Designing a minibinder against an RNA 2',3'-cyclic phosphodiesterase

How can a small helical protein cover exposed hydrocarbon while satisfying the polar groups around it? That is the problem at this site on the RNA 2',3'-cyclic phosphodiesterase from Paracoccaceae, where loops rich in valine and proline lie beside a strand, a helix and charged side chains. Every structure and outcome here is computed, and none is measured.

Target sequence: MRSFLALPLPDDLAAQLAGFAGRLRVGRAMPEENIHLTLAFLGEQPVQALEDLNTELEVWRAPPATVDLAGLITMGGVVPSVLALKADGVDALHNQVKQVIRRAGITLPHRRFRGHVTLARLPHTPTANDAPALGRALEAHGAIRYPTVTLDTLSLYRSDLRPDGARYQRLADYPLRG

Starting binder: MLGLSKDEFERIVKLLIEVKKQKGDADDFQDFVKKNGFDVEIKDKDIAIFIGYIAKNPEYAKYLE

Backbone model:
């Protein structure tokens, strides 16, 4: 089962970000229901490993995250695969979540963590027209900023590949309490 | 261009192509530039210029897959 941990955004903010992503006309904009702040990709995991992770997360405690969403970034390799909104304020939470994942017996590759909200998926083979569109969006909106938000729920998602894109199913919620 | 000499720009392009030829990668473009000893800041908007340059050259564009 392909899965990840993320912070859901308030409905109004998710709608606002999806609308913004659509207006950029860069890549394939994320639909509102897929907008979230990613904390950890788990990849393909056996159901037992996810059950063990659920058990660990149910007893784990962490405070809500105060998050700043500001700035457009590119991610996902030397040829970027993702246009995202930079998310600051989640590094400590990410590190705690990594420890919980390890306690559940899940070993993940070592990757540099960059808090972000994916706005659009970029083509794997960019054409000569794709690069200028990306460049214009980054030039025009690169310094975009949203009000500080407090996020109080960690969620476990299932990710399913579909012909029309990935589908996300929210499997469990874990309240973040002070 | 981008605060880079023409030679620095072309060296970054050729190094990226060599990495893609070897099926290599990096976490992101900035990580790639830093790890390969270029002491310059490449902003996300500037990445589009490198990608556009590569995409316009058929010899290089085949390695973007």
């Amino acid at each position: 089962m392909r899965s990840f941990l993320a912070l859901p955004l308030p409905d109004d903010l998710a709608a606002q970000l999806a609308g913004f992503a659509g207006r950029l006309r860069v890549g394939r904009a994320m639909p509102e229901e897929n907008i979230h702040l990613t904390l950890a990709f788990l990849g393909e995991q056996p159901v037992q490993a996810l059950e063990d992770l659920n058990t660990e997360l149910e007893v784990w405690r962490a405070p809500p995250a105060t998050v700043d969403l500001a700035g457009l970034i590119t991610m996902g390799g030397v040829v970027p695969s993702v246009l995202a909104l930079k998310a600051d304020g989640v590094d400590a939470l990410h590190n705690q979540v990594k420890q919980v994942i390890r306690r559940a017996g899940i070993t993940l590759p070592h990757r540099r963590f960059r808090g972000h909200v994916t706005l659009a998926r970029l083509p794997h083979t960019p054409t000569a027209n794709d690069a200028p569109a990306l460049g214009r969006a980054l030039e025009a909106h690169g310094a975009i900023r949203y009000p500080t938000v407090t996020l109080d729920t960690l969620s476990l998602y299932r990710s399913d590949l579909r012909p029309d894109g990935a589908r996300y199913q929210r499997l469990a919620d874990y309240p973040l309490r002070g | 261009m981008l605060g880079l000499s023409k030679d620095e720009f072309e060296r970054i392009v050729k190094l990226l192509i060599e990495v893609k030829k070897q099926k290599g990668d990096a976490d992101d473009f900035q990580d790639f530039v830093k790890k390969n000893g270029f002491d310059v800041e490449i902003k996300d908007k500037d990445i589009a210029i490198f990608i556009g340059y590569i995409a316009k050259n058929p010899e290089y564009a085949k390695y973007l897959e």

The binder has 65 residues, and every residue named with a higher number belongs to the target. In the starting model, binder L16 and F32 rest on target V78, while D44 hydrogen-bonds to T74. Each design makes its replacements in the incumbent, the best binder so far.

Design 1. Should I prioritize K45S with A55L? Result: Yes, predicted binding rises, and this becomes the incumbent. In the binder's third helix, S45 trades lysine's salt bridge with target E139 for a hydrogen bond and still lies against L138. L55 settles on P126, which alanine only grazed. Leucine against a proline ring plausibly buries more nonpolar surface, but either replacement could be responsible.

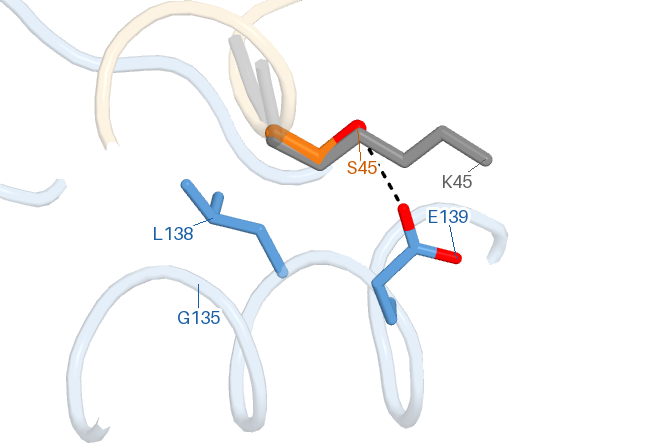
K45S beside target G135, L138 and E139, with the old side chain gray, the new one orange and target residues blue. Only one of the repeated predictions is pictured each time, with dashes for its possible hydrogen bonds; the text counts only contacts that most of the models share.

Design 2. I need a binder at least as good as the incumbent. Does L16E, Q30R, D44Q and A48I clear that bar? Result: No, it is predicted to fall far short. No reliable pose emerges, so the new contacts are unknown. Putting a charge where L16 covers target V78 may be costly, as may disturbing D44's hydrogen bonds to T74.

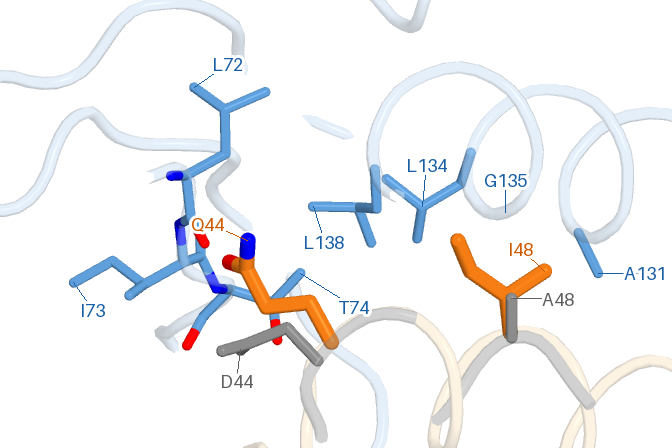
D44Q and A48I, laid onto the earlier pose, near target T74, L134 and L138.

Design 3. Is binding impaired by K20H with I42L? Result: Not at all; predicted binding is enhanced, and both carry forward. In the first helix, H20 lies on target V79, where lysine lay on V78. Binder V19 now covers V78, and G24 forms a backbone hydrogen bond with it, replacing bonds that D25 and D27 made to this loop. The new fit may explain the gain, though L42, a loop residue with no lasting target contact, could contribute indirectly.

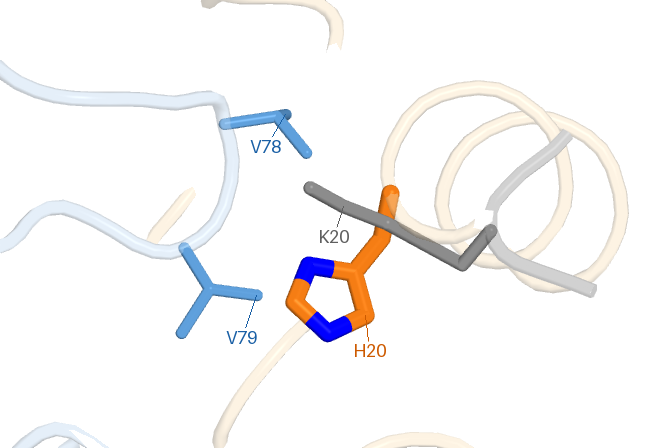
K20H near target V78 and V79, with the old binder laid onto the new pose.

Design 4. What is the verdict on H20K with D44N? Result: Strongly detrimental, by prediction. The binder cannot be placed confidently. The pair removes the histidine on target V79 and neutralizes the aspartate bonded to T74. An amide generally accepts hydrogen bonds less strongly than a carboxylate, but the two effects cannot be separated.

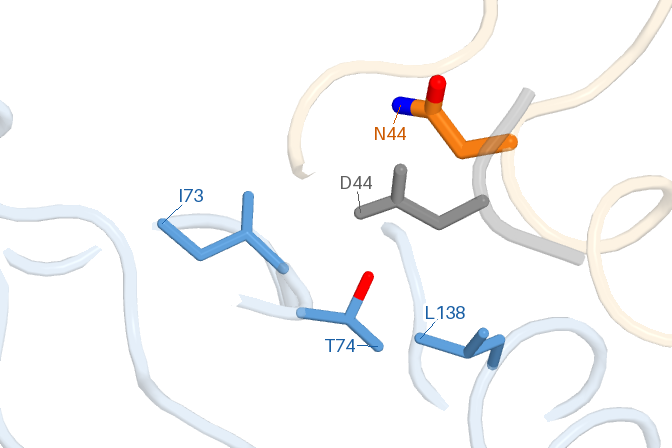
D44N beside target I73, T74 and L138.

Design 5. Should I prioritize A48Q? Result: Yes, modelled binding rises, giving a new incumbent. Alanine in the third helix scarcely reaches the target helix, whereas glutamine lies against L134 and G135. Glycine leaves room on a helix surface, and the longer side chain probably fills it.

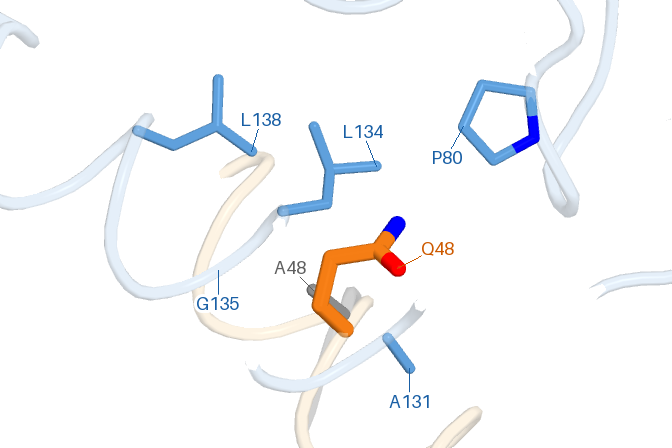
A48Q beside target A131, L134, G135 and L138.

Design 6. Does G52A with K56N at least match the incumbent? Result: No, its predicted binding is far weaker. Binder G52 and K56 only brush target A131 and A128, respectively, and the variant has no dependable pose. Such light contacts do not explain the loss.

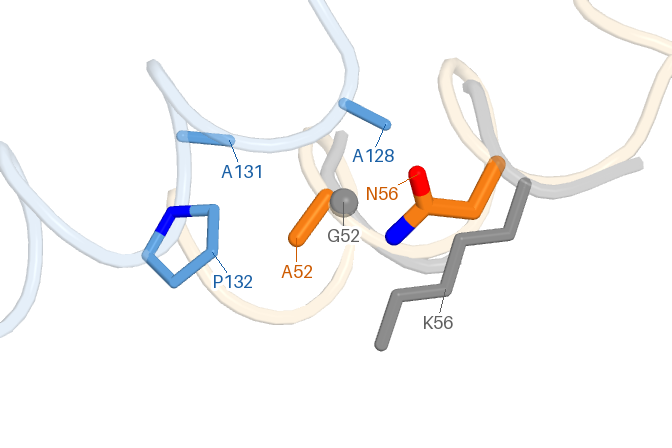
G52A and K56N, laid onto the earlier pose, near target A128, A131 and P132.

Design 7. Is binding impaired by Q48H with L55K? Result: Yes, severely, according to the prediction. No trustworthy pose remains. A rigid ring replaces the flexible glutamine on target L134 and G135, and a charge replaces the leucine on P126 and A128. Either could spoil the third helix's fit.

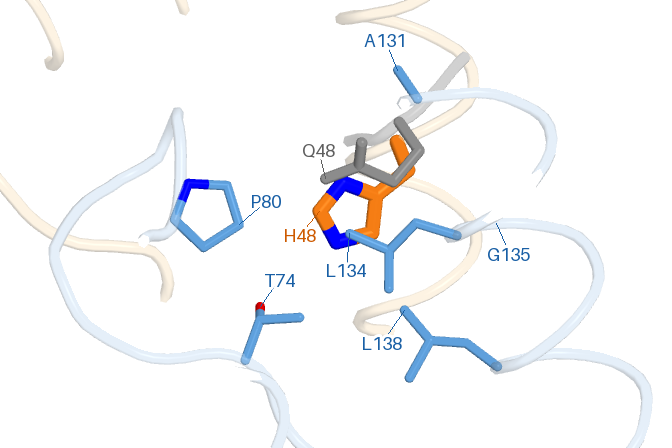
Q48H near target T74, L134 and G135.

Design 8. What is the verdict on H20S with K43H? Result: Predicted to be highly detrimental. The model settles on no clear pose. Serine is probably too short to cover target V79 as H20 does, and a mostly neutral histidine is a poor substitute for binder K43 in its salt bridge with E139. Neither is tested alone.

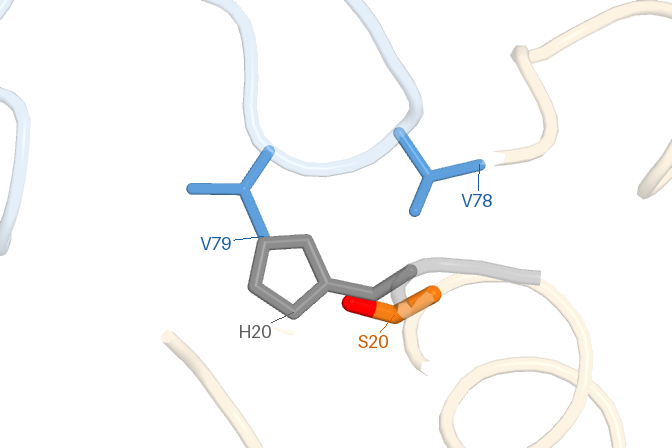
H20S beside target V78 and V79.

Design 9. Should I prioritize L64N? Result: No, expected binding falls sharply. Leucine in the fourth helix rests on target V79, but asparagine keeps no stable contact. The pose shifts, and although binder D31 gains a salt bridge with R112, V19 and G24 lose their hold on V78. Nonpolar bulk here appears to help seat the whole loop.

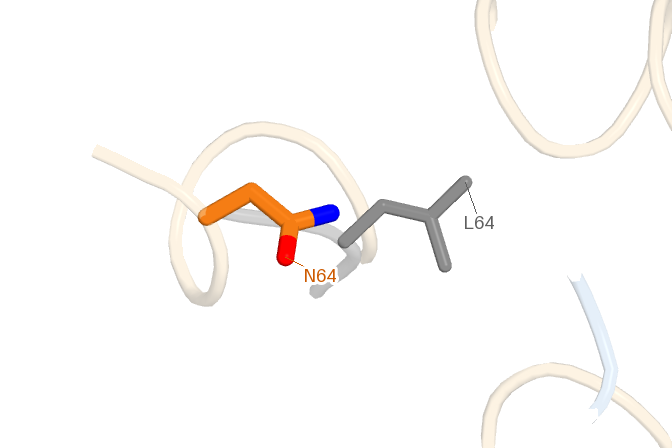
L64N, with the old binder laid onto the new pose and no target residue close enough to draw.

Design 10. Is V19I at least as good as the incumbent? Result: No, it is computed to be much worse. Both side chains touch target V78, and the only loss is binder D27's packing against R112. The extra carbon may crowd a snug fit, but the contacts do not explain so large a drop.

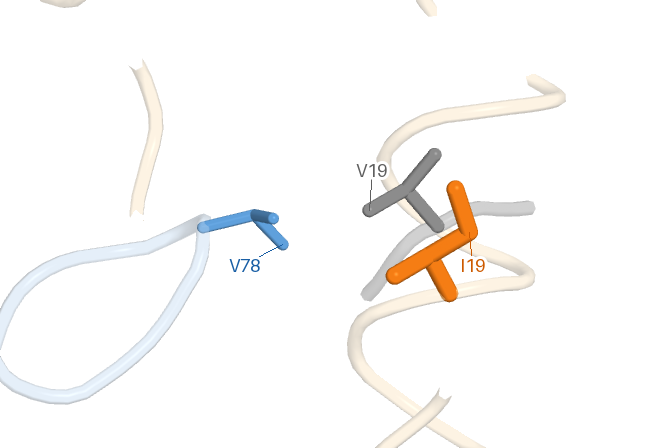
V19I beside target V78.

Design 11. Is binding impaired by F29I with I51M? Result: Yes, the predicted impairment is large. In the second helix, I29 still meets target V78. In the third, M51 keeps isoleucine's contacts with V79 and A131 and also reaches V78. However, G24 loses its backbone bond to V78 and D25 leaves G77, suggesting that the repacking displaces the loop.

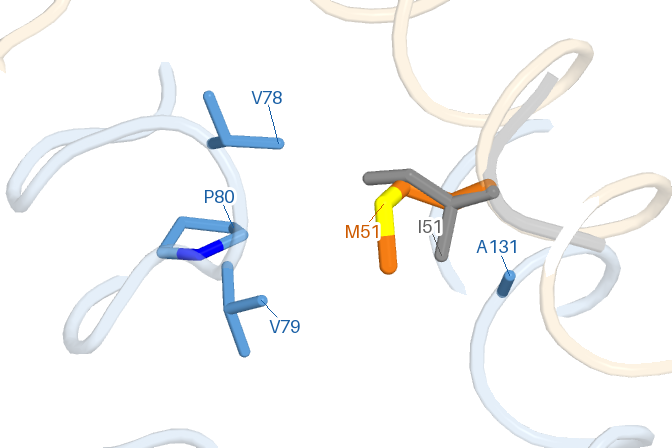
I51M among target V78, V79, P80 and A131.

Design 12. What is the verdict on L16F, A26E, D27A and L55H? Result: Very detrimental in the model. The binder adopts a different pose. F16 still touches target V78, and E26 and H55 find hydrogen bonds to the loop's backbone. But A27 gives up the salt bridge with R112, and H55 leaves P126 and A128. The new bonds apparently do not compensate.

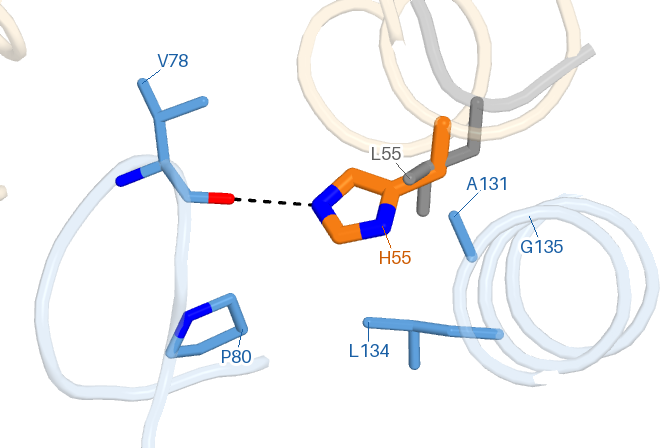
L55H near target V78, A131 and L134, with the old binder laid onto the new pose.

Design 13. Should I prioritize H20K with Q48A? Result: No, predicted binding drops steeply. These reversions remove the residues lying on target V79 and on L134 and G135, and no convincing pose survives. The sequence differs from design 1 only by I42L, so the contacts leave the collapse partly unexplained. It also shares K20 and L42 with design 4, a reason not to blame that loss on D44N alone.

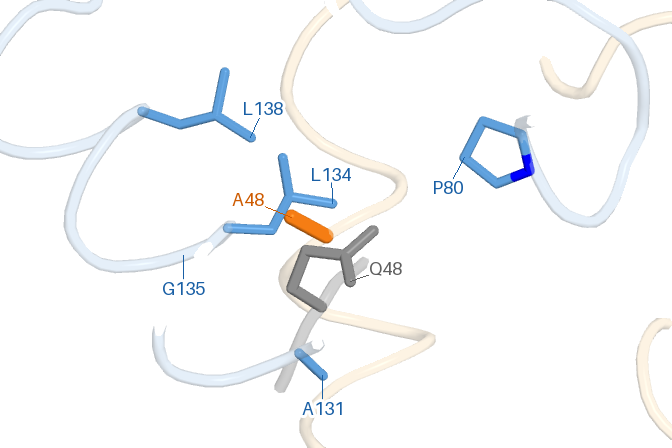
Q48A near target A131, L134 and G135.

Design 14. Does D44N with Q48Y hold its own against the incumbent? Result: No, the prediction puts it well below. Tyrosine spreads across target P80, L134, G135 and L138 and hydrogen-bonds to T74, while N44 loses aspartate's bonds to T74. The broader contact seems a poor exchange for those bonds, though the ring may itself be too bulky.

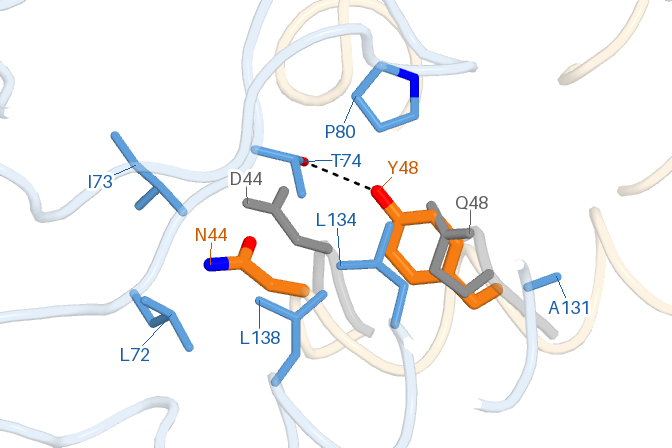
D44N and Q48Y near target T74, P80, L134 and L138.

Design 15. Is binding impaired by D27H, D44E, S45G and L55I? Result: Yes, modelled binding is greatly impaired. I55 stays on target P126 and A128, and H27 swaps the R112 salt bridge for a hydrogen bond to R114. G45 cannot bond to E139, and E44 loses T74 despite keeping its charge, which suggests that length matters there.

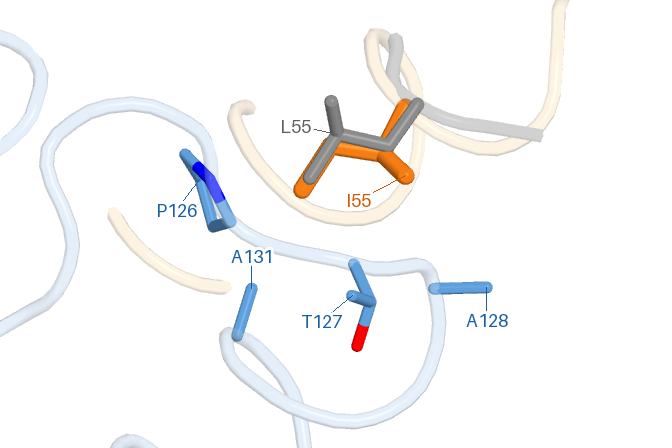
L55I beside target P126, T127, A128 and A131.

Design 16. What is the verdict on Q22K, K34D, D46I and G52A? Result: Predicted to be beneficial, and all are kept. A52 reaches target P132, and alanine generally stabilizes a helix better than glycine. I46 removes a negative charge near E139, probably easing repulsion, although K43's salt bridge to E139 disappears. Positions 22 and 34 stay clear of the target. No replacement earns sole credit, but G52A is evidently tolerable here, so the loss in design 6 may reflect K56N or that combination.

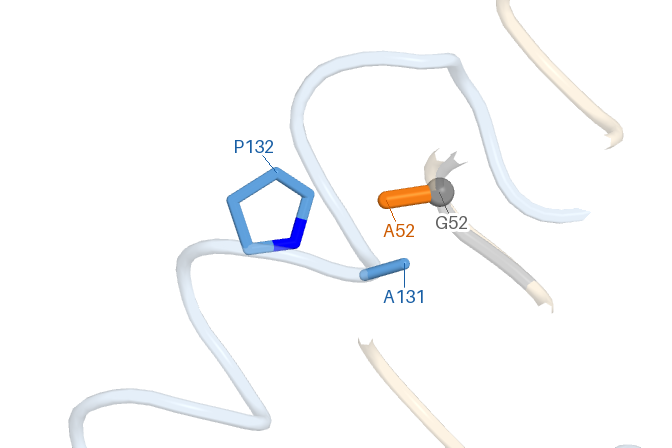
G52A beside target A131 and P132.

Design 16 is the best overall, with a confidently modelled interface and far better predicted binding than the start. It carries K20H, Q22K, K34D, I42L, K45S, D46I, A48Q, G52A and A55L.

Final binder: MLGLSKDEFERIVKLLIEVHKKKGDADDFQDFVDKNGFDVELKDSIIQIFIAYILKNPEYAKYLE

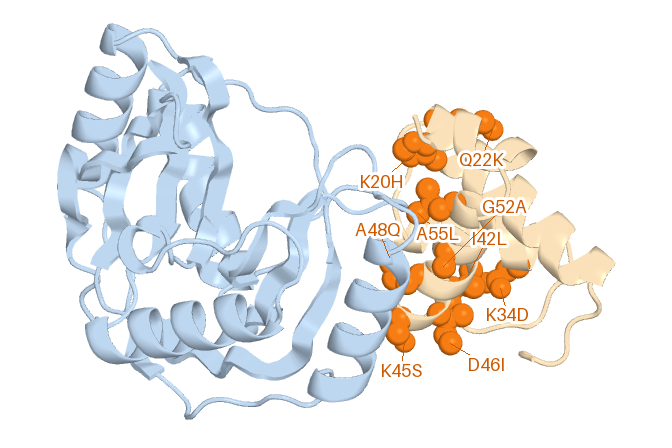
The final complex, with the target pale blue, the binder pale orange and side chains that differ from the start as orange spheres.

What does this target want from a binder? The predictions favor a close-fitting, mostly nonpolar cradle for its loop: binder L16, V19 and F29 on V78, and H20, I51 and L64 on V79, with G24 bonding to the backbone. Along the target helix and the loop before it, they favor glutamine at 48, alanine at 52 and leucine at 55. At the edges, the best model pairs D27 with R112, D44 with T74 and S45 with E139, and has no acid at 46.

The predictions discourage extra bulk at 19 and a small polar residue at 64. Designs that replace D44, put rings at 48 or make 55 polar also fare badly, though always alongside other changes. Only A48Q, V19I and L64N are tested singly, so the remaining preferences are less certain.